# A minibinder for Gyeongsanvirus internal virion protein A

Our target was internal virion protein A from Gyeongsanvirus.

Target sequence: MNGLPSEMNLLLGFRTSNRLYAVVWGEEIVAVFGIGGVPGVIGFPWMLASPSLSKIRKSFLRECREYVAGMLQEYRHLENYVWAKNEVHIQWLKWLGFEFEPAAPFGINDEPFHRFYRSM

Starting binder: ELKFVEARGSSPDFQLLAALAQAYERFGVDAPLQEEAFEIAVAFVRRLLRRAEAGEADDDVEVRVRER

A model of the two together, with the target as the first chain:
Amino acid sequence: MNGLPSEMNLLLGFRTSNRLYAVVWGEEIVAVFGIGGVPGVIGFPWMLASPSLSKIRKSFLRECREYVAGMLQEYRHLENYVWAKNEVHIQWLKWLGFEFEPAAPFGINDEPFHRFYRSM
Amino acid sequence: ELKFVEARGSSPDFQLLAALAQAYERFGVDAPLQEEAFEIAVAFVRRLLRRAEAGEADDDVEVRVRER
């Protein structure tokens, strides 16, 4: 059995996406994040960000706790993967209360990724 | 000074942005490609904001602004 769970998560996540949040600092959009999945079963949070987001890291992460709590209530289980070398995002996810599996090869280049998750 | 803009809808563009984000987070490690994906997301959000500010009805998109 040679299934590739990463393709299933990707397909399910994007096909079910129907909302996003843009983070605006002054007049600059510094991040866009959202979630896809199956309400009541599983959600796949995602984010695209500019380097400018780091300048407002503390305020951003404080507000994100509320958004994560809401996502968890809606989907009941949240998970996704983060590149193991992305030390900044790993620390942000840990501060937001996500749990982490050990890094393992993932994707087409077998780079190390952590599965992170949080359940109600 | 800090605002969170929430957009909800059934437009295929939400699915496209989610696909781009997940692809770059999982399969693309090239910083220039991530920058391109982010700029696409910015363009989409700015389009949504312009339509909402113009008072245009969009039956399948709802936009809310939350300050701070």

Every structure here, and every gain, loss or tie, was a computational estimate rather than a measurement.

## Val45Leu + Arg68Gln

I'd call Val45Leu + Arg68Gln a heavy loser for predicted binding. Val45, on the binder's second helix, had nestled against target Ala22, Ile29 and Val32. Leucine reached Leu20 but left Ile29 and Val32, perhaps fitting this hydrophobic patch poorly. Binder Gln68 leaned on target Glu63. The start remained the working design.

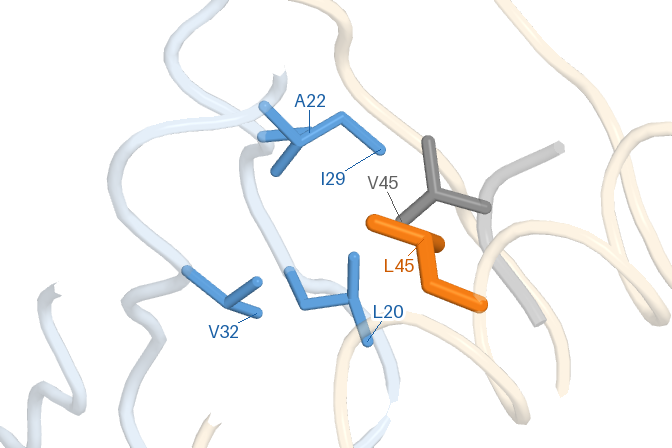
Val45Leu near target Leu20, Ala22, Ile29 and Val32, with the old side chain gray, the new one orange and target residues blue. Throughout, dashed lines are the polar contacts of just the one model drawn; only those that persist from model to model count as bonds in the text.

## Phe4Ile + Ala7Val

With Phe4Ile + Ala7Val, predicted binding was looser than in the working design. On the binder's first strand, the smaller Ile4 gave up target Val23, Phe33 and Phe60 while gaining Tyr21. Binder Val7 kept its backbone hydrogen bond to target Leu20, but binder Glu1 lost its bond to target Gly26.

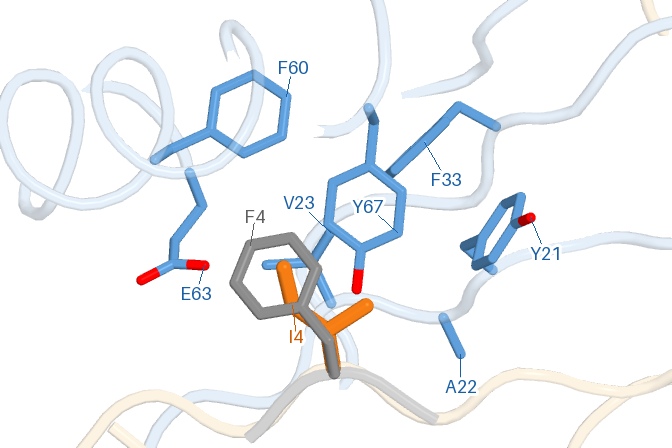
Phe4Ile near target Tyr21, Val23, Phe33, Phe60 and Tyr67.

## Phe4Ile + Gly28Pro + Val29Ala

Computed against the working design, Phe4Ile + Gly28Pro + Val29Ala came out positive for binding and took its place. Ile4 now touched target Tyr21, Val23 and Tyr67. In the binder's loop between the helices, Ala29 let go of target Trp83, while Pro28 met both Trp83 and Phe113. Proline stiffens loops and sits well against aromatic rings, which may have helped.

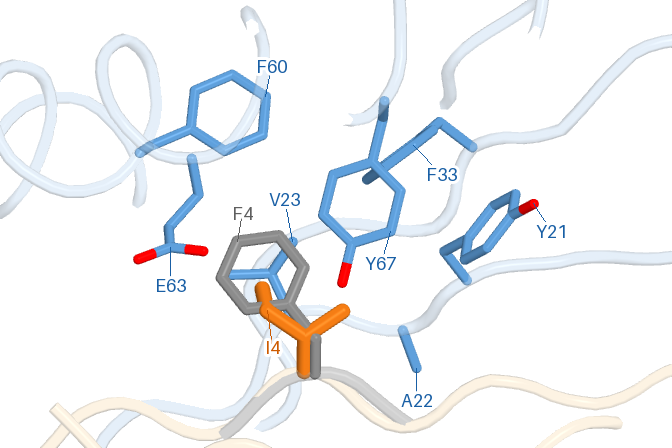
Phe4Ile beside target Tyr21, Val23, Glu63 and Tyr67.

## Lys3Tyr + Pro28Ile + Arg46Asp

Assessed for binding, Lys3Tyr + Pro28Ile + Arg46Asp was predicted to hold much less strongly than the working design. Tyr3 preserved the strand's pairing with target Val24, but Ile28 abandoned target Trp83 and Phe113. Asp46, short and acidic, could not replace arginine's hydrogen bond to the backbone of target Glu27.

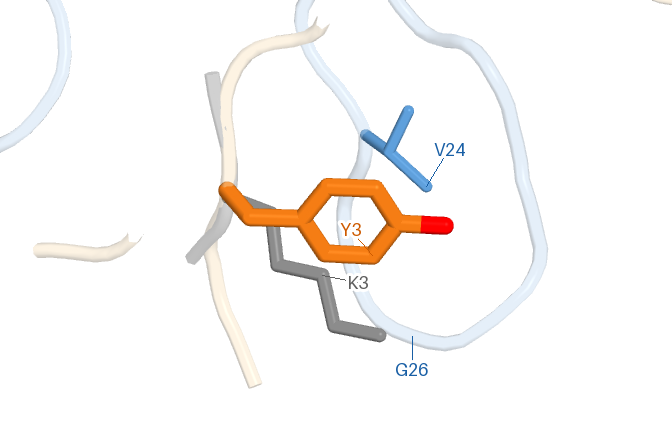
Lys3Tyr beside target Val24 and Gly26.

## Gln15Arg + Asp59Pro

I'd call Gln15Arg + Asp59Pro neutral for predicted binding, so the working design stayed. On the binder's first helix, the new arginine gave up a hydrogen bond to the backbone of target Arg15 but added contact with target Phe14 and Ser17, possibly an even trade. Binder position 59 stayed clear of the target.

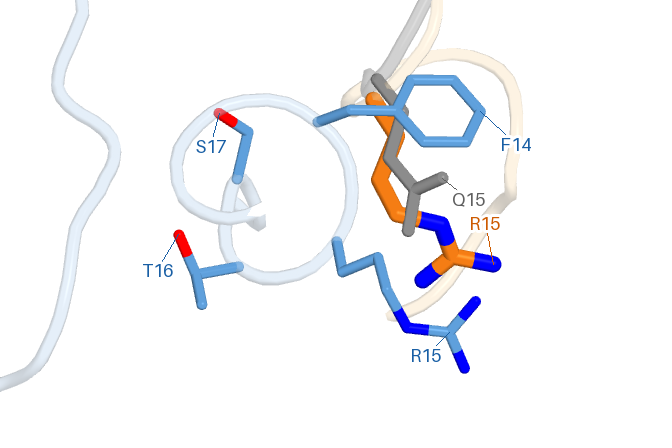
Gln15Arg near target Phe14, Arg15 and Ser17.

## Arg8Val + Leu17Tyr

Arg8Val + Leu17Tyr was predicted to bind more loosely than the working design. Val8 still touched target Arg19. The bulkier Tyr17 left target Trp46 for Leu11, Phe14 and Arg15, and binder Gln15 lost its hold on target Arg15, suggesting that the first helix had shifted.

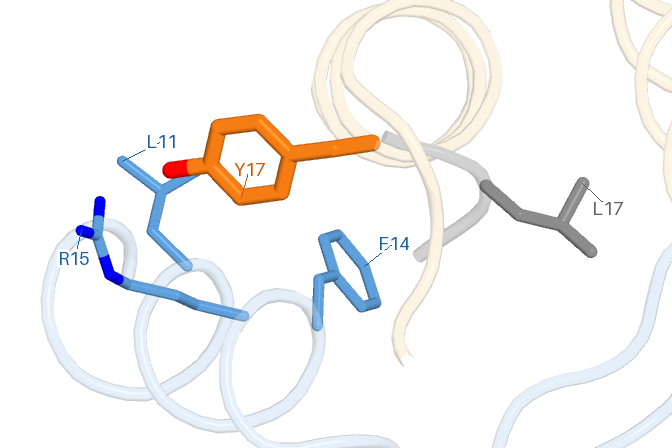
Leu17Tyr near target Leu11, Phe14 and Arg15, with the old binder laid onto the new pose.

## Leu20Phe + Val45Ile

The computed outcome for Leu20Phe + Val45Ile was negative relative to the working design. Binder position 20 had no lasting target contact either way. Ile45, like leucine before it, gained target Leu20 and lost Val32, hinting that valine was the size this patch preferred.

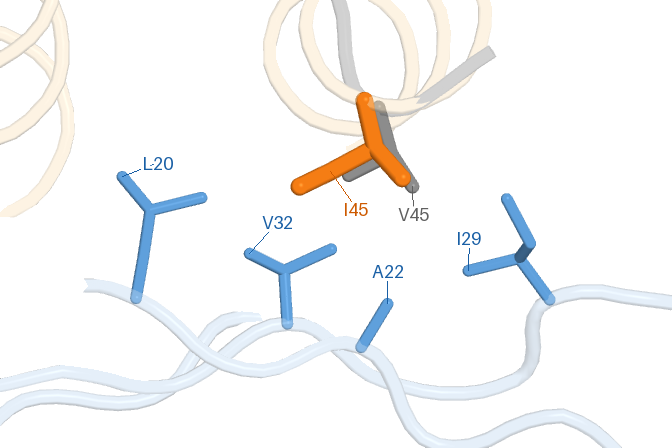
Val45Ile among target Leu20, Ala22, Ile29 and Val32.

## Pro28Arg + Arg68Glu

Pro28Arg + Arg68Glu was predicted to bind far less strongly than the working design. Arg28 kept target Trp83 and hydrogen-bonded to His89, but lost Phe113. At the binder's end, Arg68 had formed a salt bridge with target Glu63. Glutamate paired with target Arg62 instead, at the price of like charge beside Glu63.

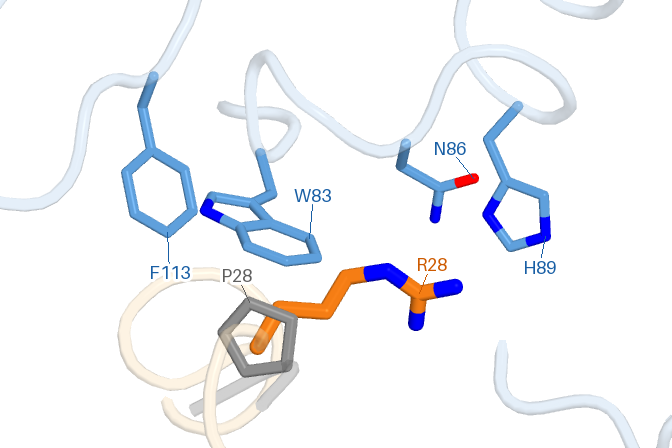
Pro28Arg near target Trp83, His89 and Phe113.

## Val5Ala + Arg46Gln + Leu48Val

I'd call Val5Ala + Arg46Gln + Leu48Val a big predicted loser. Ala5 kept its backbone bond to target Ala22, though alanine favors strands less than valine does. Gln46 still touched target Ile29 but lost the hydrogen bond to Glu27. Binder position 48 lay off the interface, so any effect there was probably indirect.

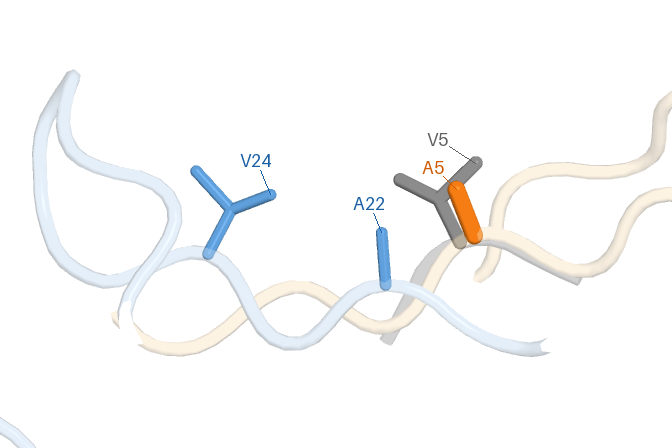
Val5Ala beside target Ala22 and Val24.

## Val5Asn + Phe14Leu + Pro28Tyr

Val5Asn + Phe14Leu + Pro28Tyr was expected to be a much looser binder than the working design, and the mutant could not be placed reliably on the target. Its replacements altered the strand residue paired with target Ala22, the ring against target Asn18, Arg19 and Leu20, and the proline against target Trp83 and Phe113. I couldn't say which mattered most.

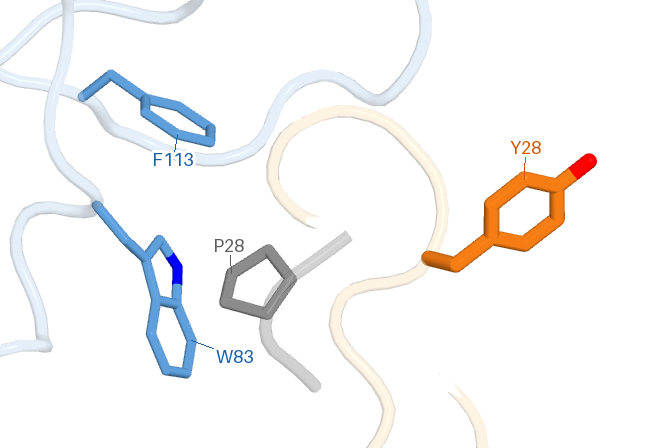
Pro28Tyr near target Trp83 and Phe113, with the mutant laid onto the earlier design's pose.

## Gln22His + Phe27Ser

Computed binding improved with Gln22His + Phe27Ser, and this mutant became the working design. His22 touched target Leu10, as glutamine had. Phe27 had only grazed target Asn109, so serine gave up little and removed a possibly exposed hydrophobic ring. Nearby, binder Glu25 gained a hydrogen bond to target Asn80. Either replacement could have been responsible.

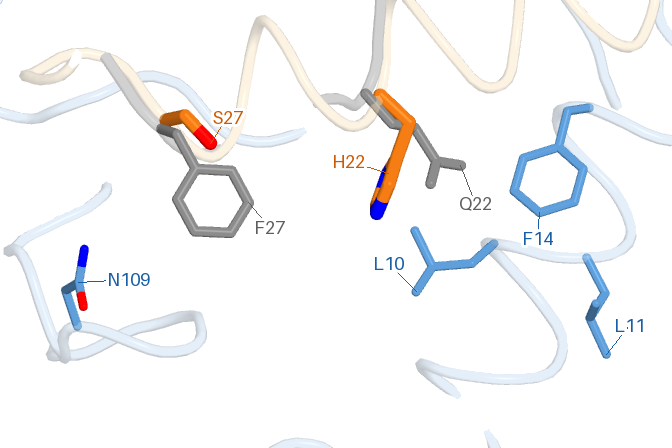
Gln22His + Phe27Ser near target Leu10, Phe14 and Asn109.

## Leu2Arg + Gln15Leu + Ala52Arg

Leu2Arg + Gln15Leu + Ala52Arg was expected to bind less strongly than the working design. Arg2 looked attractive, hydrogen-bonding to target Ser59 and forming a salt bridge with Glu63. But Leu15 lost glutamine's hold on target Phe14 and Arg15, and binder Arg66 lost its bridge to target Glu66. Binder Arg52 made no lasting contact.

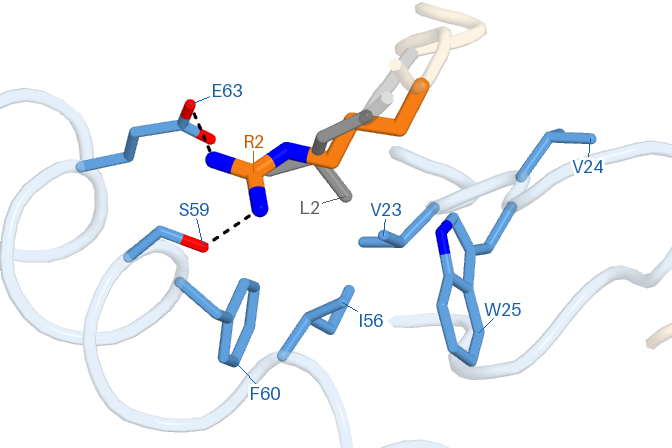
Leu2Arg near target Val23, Trp25, Ser59 and Glu63.

## Ala7Asp + Phe38Leu + Arg46Pro

I'd call Ala7Asp + Phe38Leu + Arg46Pro a severe predicted loser, with no trustworthy binding pose. Ala7 had rested on hydrophobic target Leu20, an unpromising neighbor for aspartate. Phe38 had spanned target Val30, Ala31, Leu48, Ala49 and Ser50. Proline at 46 could also have disrupted the binder's second helix.

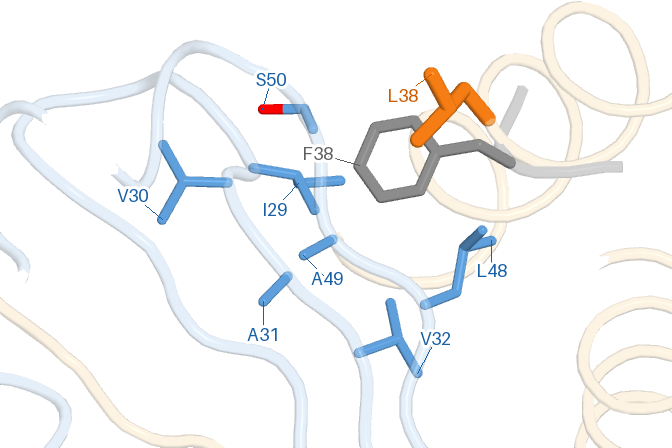
Phe38Leu near target Val30, Ala31, Leu48, Ala49 and Ser50.

## Ala7Val + Ser10Thr

With Ala7Val + Ser10Thr, modelled binding was looser than in the working design. Val7 kept alanine's contacts with target Leu20, and the binder's loop position 10 stayed off the target. Binder Ile4 slipped from target Val23 toward Glu63, but the contacts offered no clear explanation.

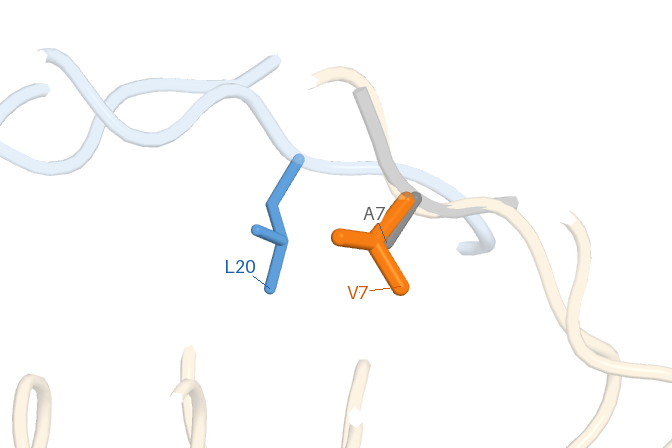
Ala7Val beside target Leu20.

## Phe14Tyr + Ala18Val

The computed effect of Phe14Tyr + Ala18Val was strongly negative. Binder Tyr14 lost target Arg19 and Leu20, keeping Asn18 and gaining target Phe14. Binder Val18 lost alanine's contacts with target Phe14 and Trp46. Both replacements added bulk, so the first helix may no longer have seated closely.

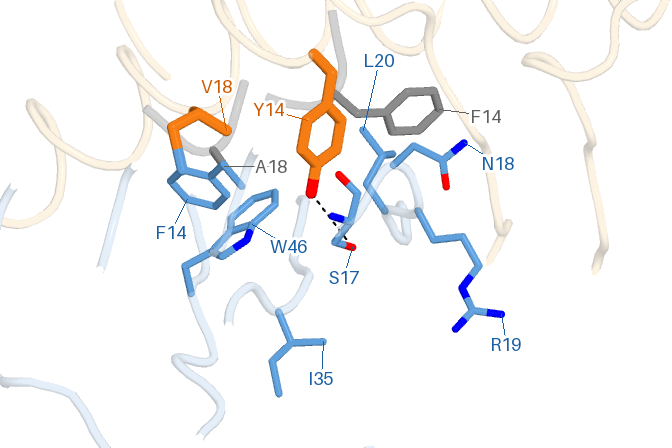
Phe14Tyr + Ala18Val near target Phe14, Asn18, Arg19, Leu20 and Trp46.

## Glu6Arg + Leu20Phe + Ala21Met

Glu6Arg + Leu20Phe + Ala21Met was predicted to bind much less strongly than the working design. Arg6 stayed on target Tyr21 but brought positive charge close to target Arg19. Binder Phe20 reached target Leu48, while the longer Met21 lost that residue and kept Trp46. Repulsion and crowding were both plausible causes.

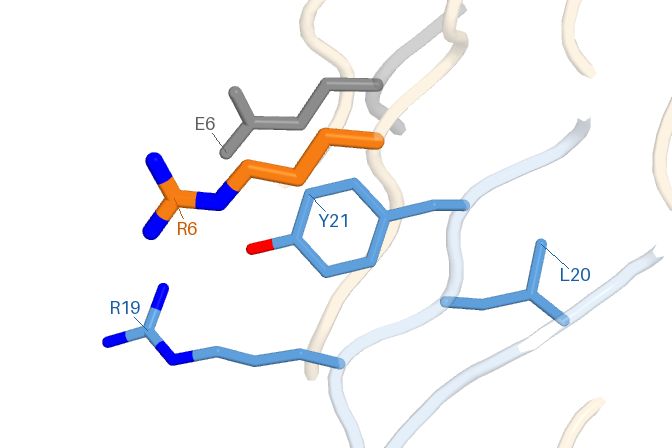
Glu6Arg beside target Arg19 and Tyr21.

## Glu6Asp + Ala7Val + Phe38Ile

I'd call Glu6Asp + Ala7Val + Phe38Ile a substantial loser for predicted binding. Asp6 and Val7 kept their target partners, but farther along the strand, binder Gly9 lost its backbone bond to target Asn18. Ile38, lacking the broad ring, retained target Leu48, Ala49 and Ser50 but missed Val30 and Ala31.

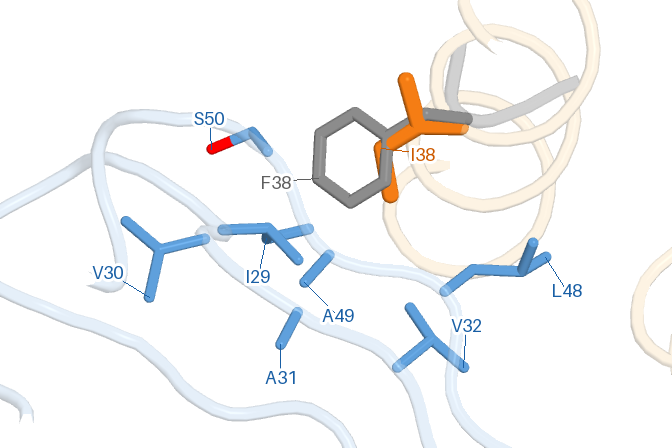
Phe38Ile near target Val30, Ala31, Leu48, Ala49 and Ser50.

## What the target wanted

The best design carried Phe4Ile + Gln22His + Phe27Ser + Gly28Pro + Val29Ala. It was predicted to bind far better than the start, with a confidently modelled interface.

Final binder: ELKIVEARGSSPDFQLLAALAHAYERSPADAPLQEEAFEIAVAFVRRLLRRAEAGEADDDVEVRVRER

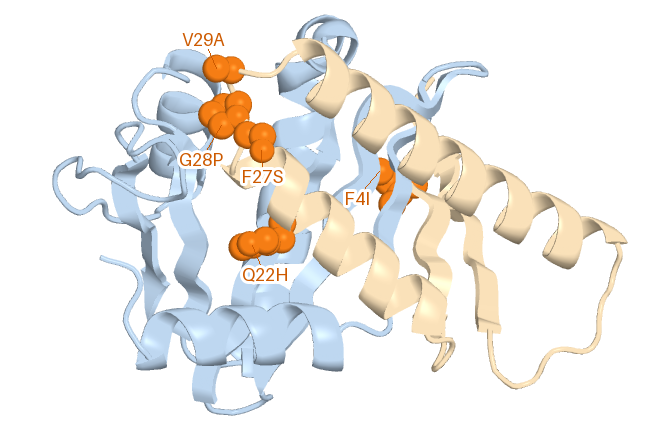
The whole final complex, with the target pale blue, the binder pale orange and side chains that differ from the start as orange spheres.

Replacements always came in groups, so my conclusions about single positions were inferences.

The predictions favored a binder strand, residues 1 to 9, paired backbone to backbone with target Asn18 through Gly26. It carried hydrophobic Ile4 against target Tyr21, Val23 and Tyr67, and small Ala7 against target Leu20.

On the binder's first helix, they favored Phe14 against target Asn18 to Leu20, small alanines at 18 and 21 against target Trp46, and polar Glu25 and Arg26 bonding to target Asn80. In the following loop, Pro28 suited target Trp83 and Phe113.

On the binder's second helix, they favored aromatic Phe38 across target Val30, Ala31 and Leu48 to Ser50, compact Val45 against target Ala22, Ile29 and Val32, and Arg46 reaching the backbone of target Glu27. Binder Arg66 and Arg68 complemented acidic target Glu66 and Glu63.

The predictions argued against enlarging binder positions 7, 18, 21 or 45, replacing binder Phe14, Pro28, Phe38 or Arg46, and adding like charge beside target Arg19 or Glu63.